# Designing a minibinder against a phage XkdN-like protein

The target is a phage XkdN-like protein from Tissierellia, possibly a single domain of it: MQNALLNAKTLLEKRDLIEKKKNRKINIEVKDVGTFKFRIPTTLDIIDAKAFENGERDEQYMIYTCCESPQLNDEELLKGFDCESDPYSLVDKIFLPGEVTSIASKLIQESGYKEEYVKVVDDIKN

The starting design is a 66-residue minibinder: DDEIDEDDAENEQDPRLLFLQRLLTMLMQSLAANDADDGDDDDEEIEELIEVIEELMEEIAEYLSQ

Predicted starting complex, target first:
């Protein structure tokens, strides 16, 4: 309520917070597997996912492309899972089908394209 | 509400449908942002975005008809 309206000085004080929000990474814990770190997908990532193999493995594309830790393009990892010829299949070998869809869905949710993240507010009350 | 676990509505529903709906929402918001940029190049990127949106809407409709 109070201090809800910014001025130039208070906006500048939020500069690091704003940059952190834009570069935000998300950690997703997958039961019995571990925690994976992802970057936030962009609109281009979605367009590419639907273009990749005519969208047949859109969820796998999103996970493979956005995962930063571990890097899923790691050659020893791909070799260990016998995925060198088809790296995107690594996603299906690590995760159950329901987990693949859930991870992909959570990545999109965290992109901030929900109406509730930007709203018009009325006069300040209570 | 009392009887329903409040953290679970999306976890108990169809996760594939939820994923597709979230994709559509994101693309529609991206299109709206580009439309506000009005009379730019009217370029292939906007046309590609519209095509993906249309394909996604058809995919959702097909999914719901199963």
């Amino acid at each position: 309520m109070q201090n809800a309206l910014l001025n130039a000085k208070t906006l500048l004080e939020k500069r690091d917070l704003i940059e952190k929000k834009k570069n935000r990474k998300i950690n997703i814990e997958v039961k019995d597997v571990g925690t994976f770190k992802f970057r936030i997908p962009t609109t281009l990532d979605i367009i590419d996912a639907k273009a990749f193999e005519n969208g047949e493995r859109d969820e796998q594309y999103m996970i493979y492309t956005c995962c930063e830790s571990p890097q899923l393009n790691d050659e020893e990892l791909l070799k260990g899972f016998d995925c060198e010829s088809d790296p995107y299949s690594l996603v299906d070998k690590i995760f159950l089908p329901g987990e693949v869809t859930s991870i992909a869905s959570k990545l999109i949710q965290e992109s901030g394209y929900k109406e509730e993240y930007v709203k018009v507010v009325d006069d300040i009350k209570n | 509400d009392d009887e329903i676990d409040e953290d679970d509505a999306e976890n108990e529903q169809d996760p594939r449908l939820l994923f597709l709906q979230r994709l559509l929402t994101m693309l529609m918001q991206s299109l709206a942002a580009n439309d506000a940029d009005d009379g730019d190049d009217d370029d292939e990127e906007i046309e590609e975005l519209i095509e993906v949106i249309e394909e996604l809407m058809e995919e959702i409709a097909e999914y719901l008809s199963q």

The site is mostly helical, combining the target's hydrophobic I46, I47, M62 and I108 with its charged K50, D58 and E59 and polar T43, T101 and S105. The binder faces it with helices 1 and 2.

All structures and outcomes here are computed, with no affinity measured. Each variant edits the baseline, the best design so far, and is compared with it.

## 1. E59S

What does E59S, in binder helix 2, do?

Prediction: Computed binding goes down sharply, and the model cannot place the binder reliably. Binder E59 forms a salt bridge with target K50, despite lying near the like-charged target D58. Short, neutral serine cannot replace that bridge, which probably matters more than any relief from repulsion.

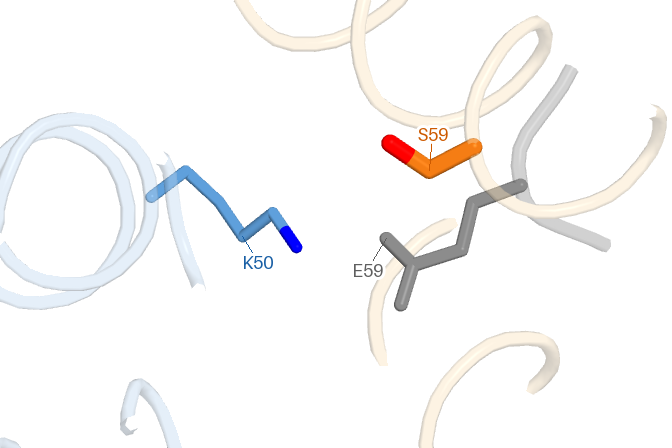
E59S beside target K50, with the old side chain gray, the new one orange and target residues blue. Dashes in these pictures mark polar contacts in a single prediction; the description keeps to bonds found in a majority of the models.

## 2. R16N+L18I

How does R16N+L18I, in helix 1, fare?

Prediction: The variant is far less likely to bind, by the model, and has no dependable pose. Binder R16 forms salt bridges with target D58 and E59, whereas L18 only grazes target S105. Losing the positive charge is the likelier cause, though the edits are not separated.

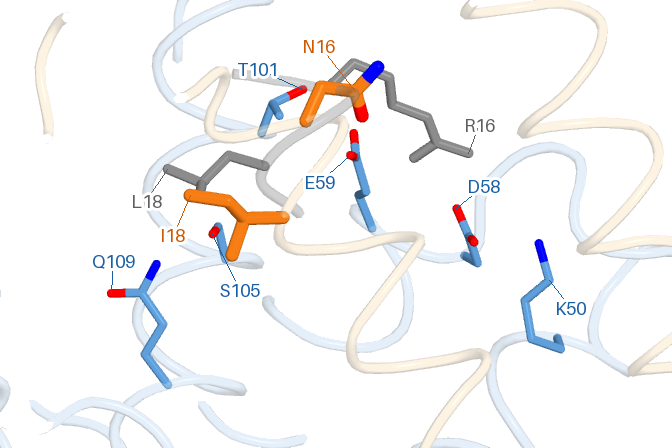
R16N+L18I with target K50, D58, E59 and S105.

## 3. F19W+Q29W

What follows from the helix 1 edits F19W+Q29W?

Prediction: They are expected to reduce affinity greatly, and the binding position becomes uncertain. Binder F19 nestles among target D58, E59, A104, S105 and I108, while Q29 rests on target Y113. Tryptophan may be too large for the first space, but either edit could be responsible.

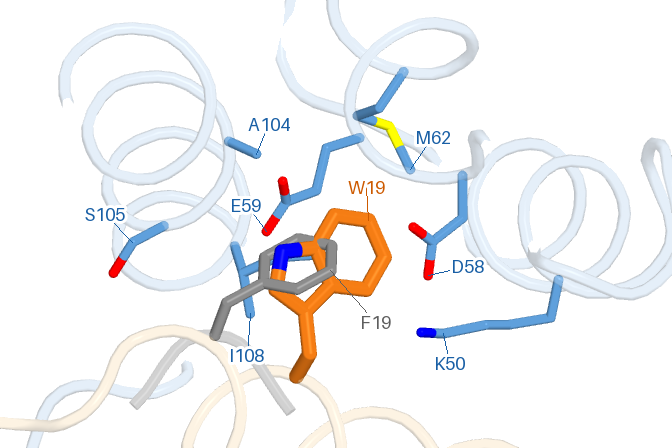
F19W with target D58, E59, A104, S105 and I108.

## 4. E45Y

What is the effect of E45Y, in helix 2?

Prediction: It is expected to enhance affinity. The binder's glutamate has no lasting contact with the target, but tyrosine lies against target I47. The ring plausibly helps by covering hydrophobic surface that a carboxylate suits poorly. E45Y joins the baseline.

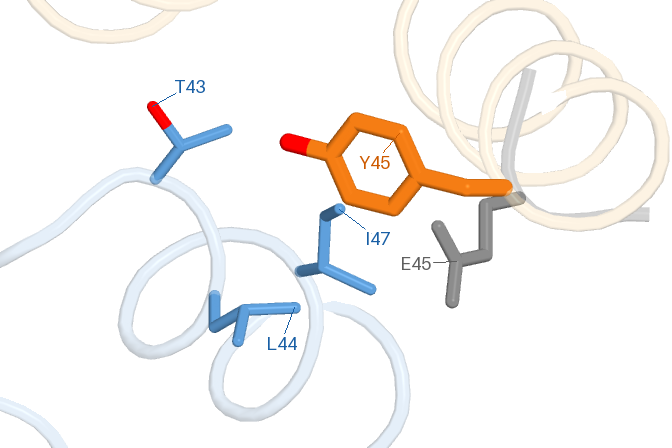
E45Y with target T43, L44 and I47.

## 5. F19Q+R22F+L23V+V52Y

How does F19Q+R22F+L23V+V52Y, spanning both helices, compare?

Prediction: It underperforms badly in silico, with no trustworthy pose. The edits remove binder F19's ring and R22's hydrogen bonds to target S105. They also shorten L23, which touches target I46 and I108, and enlarge V52, which touches target I47 and K50. No single cause can be picked out.

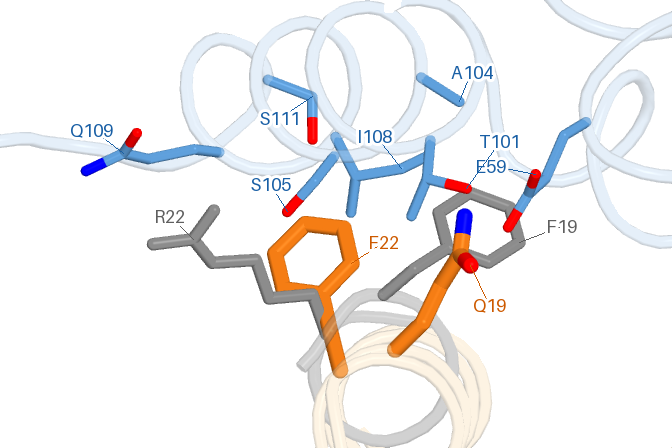
R22F+F19Q overlaid on the baseline's pose, with target A104, S105, I108 and Q109.

## 6. L18I+L23M+E48A+V52T

What does L18I+L23M+E48A+V52T do across the two helices?

Prediction: Computed binding goes up. Binder M23 keeps leucine's contacts with target I46 and I108 and also reaches K50. Binder T52 retains target I47 and K50, A48 largely withdraws from I47, and I18 still only brushes S105.

Elsewhere, binder F19, L27 and L56 gain packing on target M62, T43 and K50 respectively, while binder S30 loses a hydrogen bond to T43. Flexible methionine may let the helices settle more snugly, but the credit belongs to the set. All four edits enter the baseline.

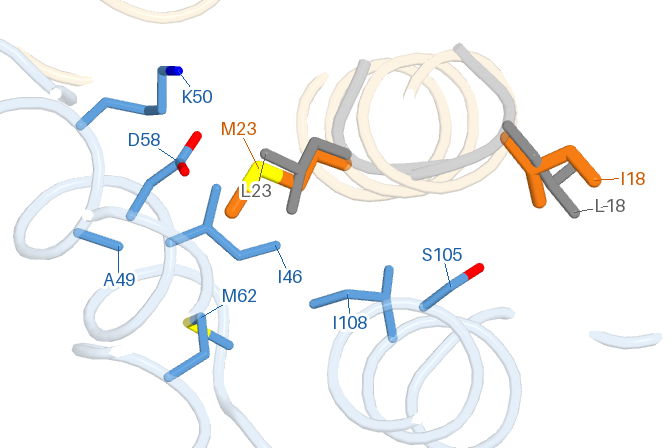
L23M+L18I with target I46, K50, S105 and I108.

## 7. P15T+R22Y+Y45T+L49W

How does the model respond to P15T+R22Y+Y45T+L49W?

Prediction: The set is expected to hurt binding severely. Binder T15 and W49 keep their predecessors' contacts with target T101 and I47. Binder Y22 still lies on target I108 and Q109 but drops the hydrogen bonds to S105.

Binder T45 and T52 both lose target I47, although L27 gains it, and binder F19 loses target M62. Giving up the helpful tyrosine at 45 probably contributes.

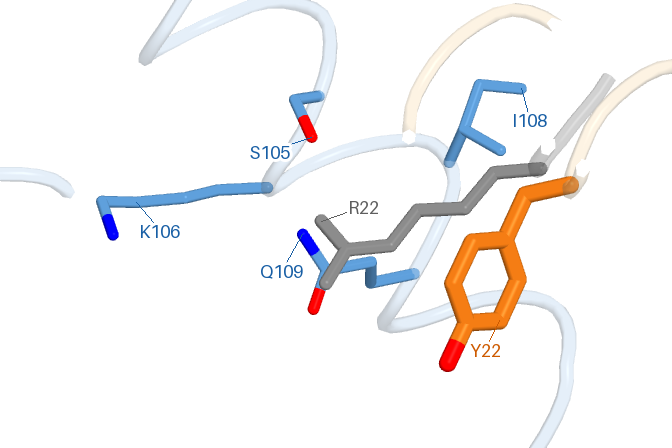
R22Y with target S105, I108 and Q109.

## 8. F19E

What happens with F19E, in helix 1?

Prediction: Computed binding drops steeply, and no convincing complex emerges. Binder F19 fills a space bounded by target M62, A104 and I108, with D58 and E59 alongside. Glutamate would bring a negative charge to hydrophobic surface and acidic neighbors, probably a poor fit for both.

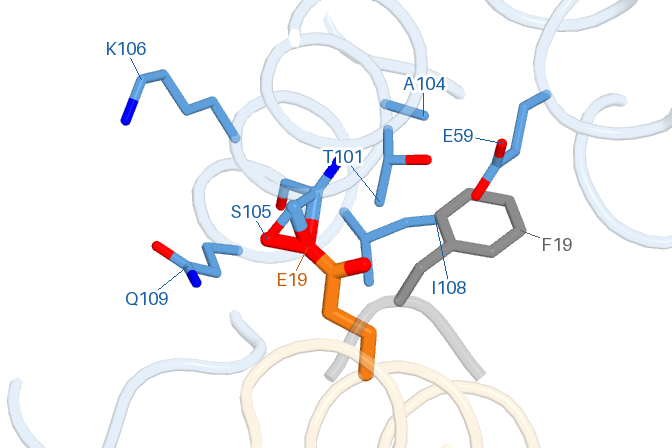
F19E with target E59, A104, S105 and I108.

## 9. M23K+L27Q+Q29K+L49Y

Where does M23K+L27Q+Q29K+L49Y leave the design?

Prediction: It is much less likely to bind, by the model, and its placement is unresolved. Binder M23 and L27 cover target I46, L49 meets target I47, and Q29 now has no stable contact. Polar replacements plausibly spoil the hydrophobic cover, and lysine at 23 would sit near target K50, though neither effect is isolated.

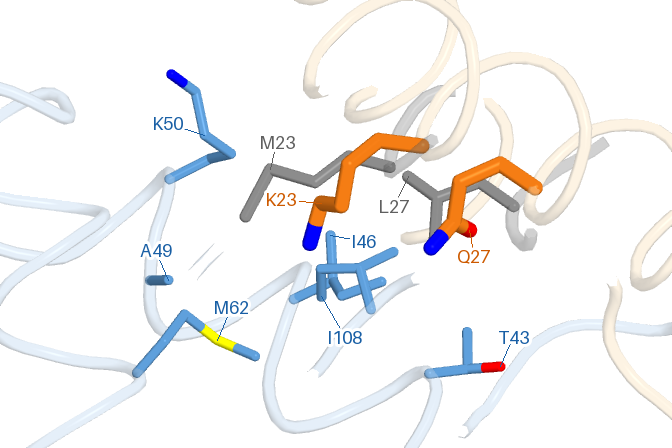
M23K+L27Q overlaid on the baseline's pose, with target T43, I46, K50 and I108.

## 10. L27F

What does L27F, in helix 1, change?

Prediction: It is expected to reduce affinity sharply, leaving no reliable pose. Binder L27 fits against target T43 and I46. Phenylalanine is also hydrophobic, so the likely problem is shape: a broad, rigid ring may not fit where leucine does.

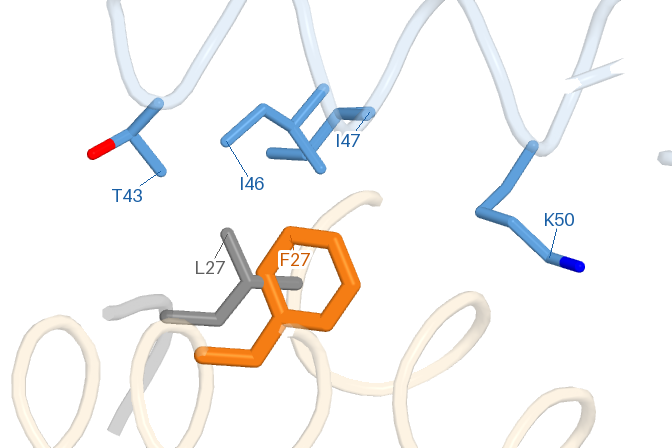
L27F with target T43, I46 and I47.

## 11. R16Y+L27D+L49P+L56A

How does R16Y+L27D+L49P+L56A perform?

Prediction: This variant falls far behind the baseline in silico and cannot be docked with confidence. It gives up binder R16's salt bridges, puts a charge beside target I46, and trims binder L56, which leans on target K50. Proline at 49 may also disrupt helix 2 near target I47. Any of these could contribute.

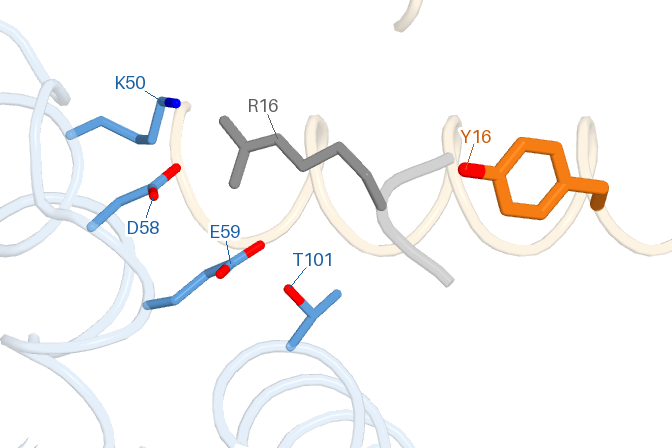
R16Y overlaid on the baseline's pose, with target K50, D58 and E59.

## 12. R16N+I18T+R22K+M23Y

What comes of R16N+I18T+R22K+M23Y, all in helix 1?

Prediction: Computed binding goes down by a wide margin, without a settled pose. Binder R16's pairing with target D58 and E59 is again removed, and tyrosine may crowd M23's space by target I46, K50 and I108. Binder positions 18 and 22 also change beside target S105, so the blame cannot be assigned.

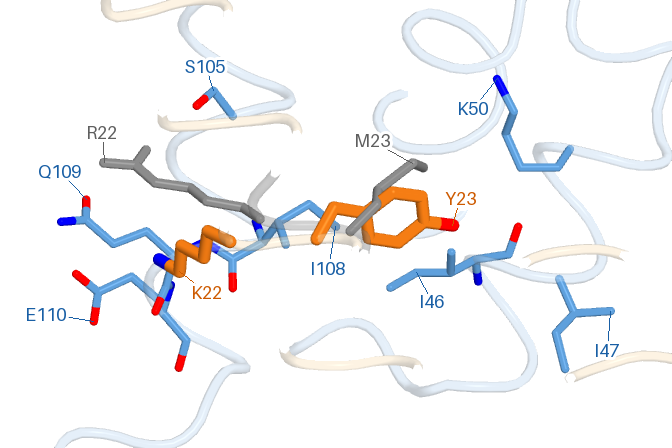
M23Y+R22K overlaid on the baseline's pose, with target I46, K50, S105 and I108.

## 13. F19T+L20F

How does the neighboring pair F19T+L20F fare?

Prediction: It is expected to hurt binding greatly. Binder T19 only skims target E59, T101, S105 and I108, and F20, like the leucine before it, hardly reaches target K50. Binder L27 and L56 lose target T43 and K50, while binder M26 gains packing on target Y113 and S30 a hydrogen bond to T43. The space vacated at 19 is the likeliest problem, and the ring next door does not fill it.

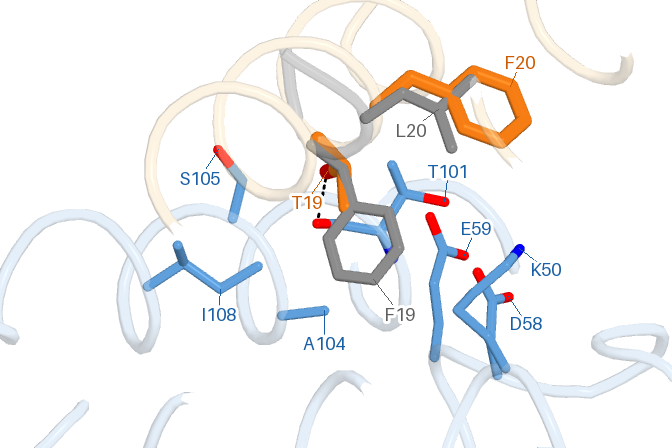
F19T+L20F with target K50, E59, S105 and I108.

## 14. E12I+R22G

What is the result of E12I+R22G, in a loop and helix 1?

Prediction: The variant outperforms the baseline in silico. Binder position 12 makes no persistent contact before or after. Glycine at 22 gives up arginine's hydrogen bonds to target S105 and its packing on Q109, and only grazes I108, while binder I18 now packs against S105.

Removing a long side chain may let the helix sit closer, but the contacts do not fully explain the gain, and neither edit is tested alone. Both pass into the baseline.

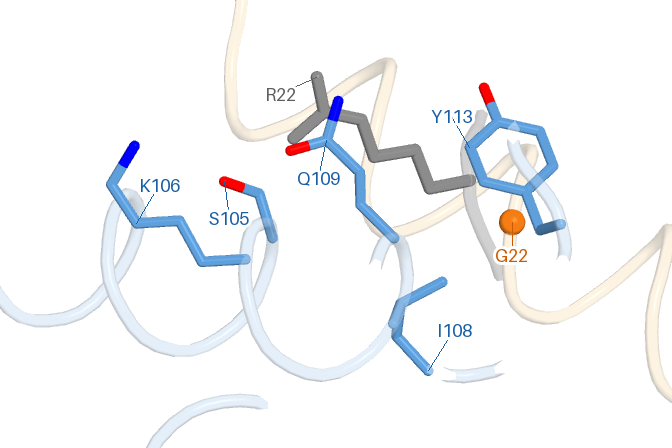
R22G with target S105, I108 and Q109.

## 15. P15V+M26V+L49M+L56F

What does the model make of P15V+M26V+L49M+L56F?

Prediction: The set is expected to reduce affinity substantially, and the pose becomes unreliable. Binder P15 touches target T101, M26 spans target T42, I46 and S111, and L49 and L56 meet target I47 and K50. Every replacement is nonpolar, suggesting a mismatch of shape, though where is unclear.

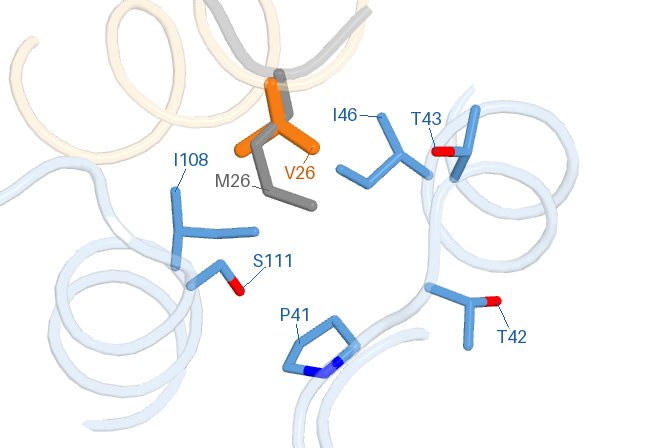
M26V with target T42, I46 and S111.

## 16. E55Q

What does E55Q do in helix 2?

Prediction: Computed binding is essentially unchanged. Binder E55 scarcely touches target K50, whereas glutamine packs against it and hydrogen-bonds to the backbone of target K50 and N54. These bonds may merely replace bonds to water, or offset a lost attraction to the lysine. The baseline keeps E55.

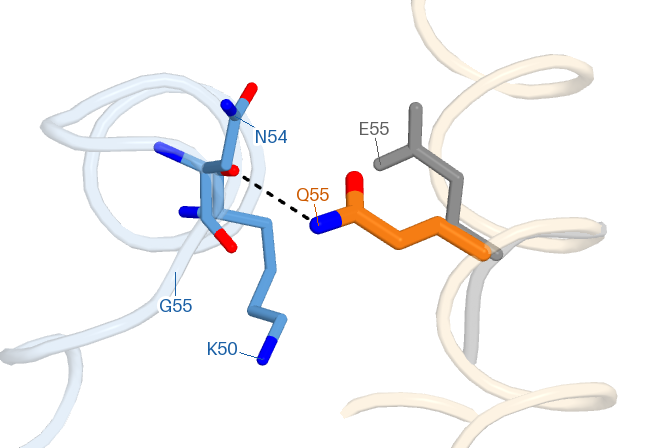
E55Q with target K50, N54 and G55.

## 17. M23W

How does M23W, in helix 1, compare?

Prediction: It underperforms heavily in silico. Tryptophan keeps methionine's contacts with target I46, K50 and I108 and adds A49, D58 and M62. However, binder F19 loses target M62, M26 loses T42, and L27 loses T43, although binder M26 and Q29 gain contact with target Y113. The bulky ring seems to gain its own contacts by displacing its neighbors.

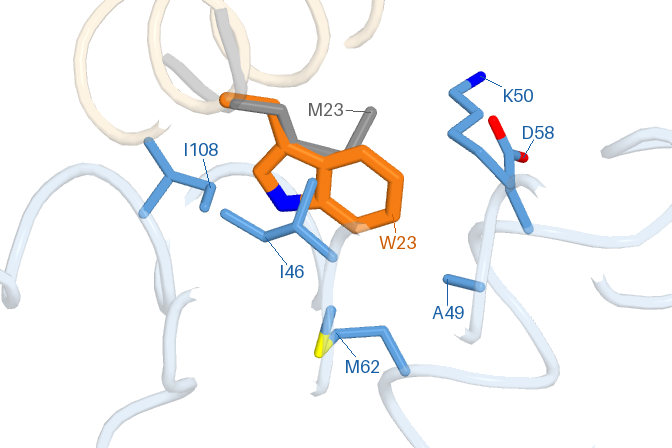
M23W with target I46, A49, K50, D58, M62 and I108.

## 18. P15A+E55Q

What is the effect of P15A+E55Q, one edit in each helix?

Prediction: The variant is about as likely to bind as the baseline, by the model. Binder A15 rests on target T101 as proline does, and Q55 again packs on target K50 and hydrogen-bonds to its backbone. Since E55Q alone is neutral, proline's ring appears dispensable. Neither edit is kept.

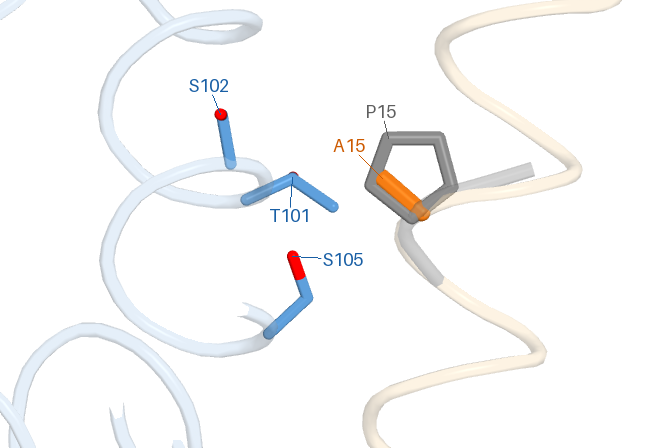
P15A with target T101, S102 and S105.

## 19. M26I

What follows from M26I, in helix 1?

Prediction: Computed binding holds roughly level. Isoleucine keeps target I46 and trades T42 and S111 for I108. Binder Y45 loses a hydrogen bond to target T43, and binder A48 loses contact with I47. The new hydrophobic packing may balance these losses. The baseline keeps M26.

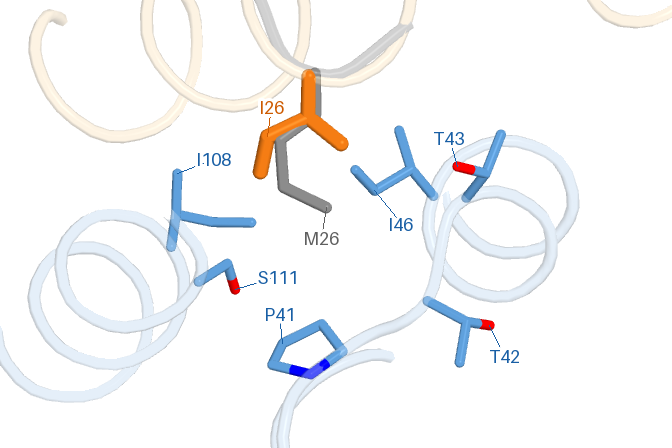
M26I with target T42, I46, I108 and S111.

## What this target wants from a binder

The best design is variant 14, which carries E12I+L18I+R22G+L23M+E45Y+E48A+V52T. It has a confidently modelled interface and far outperforms the start in silico.

Its sequence is: DDEIDEDDAENIQDPRLIFLQGMLTMLMQSLAANDADDGDDDDEYIEALIETIEELMEEIAEYLSQ

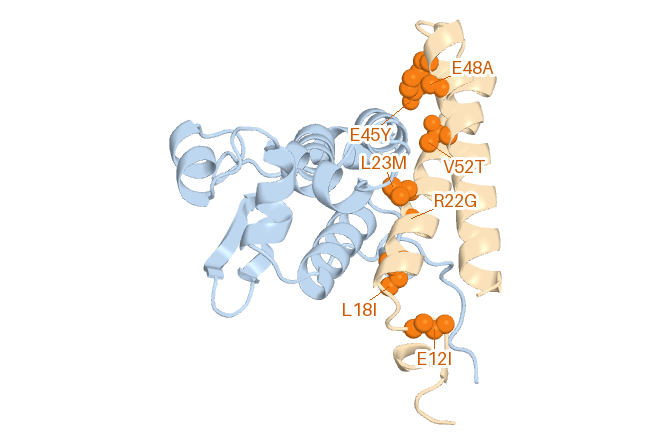
The final complex, with the target pale blue, the binder pale orange and side chains that differ from the start as orange spheres.

The predictions favor a closely fitted hydrophobic face on binder helix 1. They prefer phenylalanine at 19 against target M62, A104 and I108, methionine at 23 and leucine at 27 over target I46, and methionine or isoleucine at 26. On helix 2, they favor tyrosine at 45, which in the final model packs on target L44 and I47 and hydrogen-bonds to T43. Binder A48, L49, T52 and L56 complete the cover of target I47 and K50.

They also favor complementary charges: glutamate at binder 59 for target K50 and, on evidence from combined edits only, arginine at binder 16 for target D58 and E59. Binder position 22 needs no hydrogen bond to target S105, and positions 15 and 55 tolerate alanine and glutamine respectively.

The models argue against a negative charge at binder 19, bulky rings at 23 or 27, and loss of the salt bridge at 59. Added contacts alone are not expected to enhance affinity, especially when they cost neighboring residues their fit.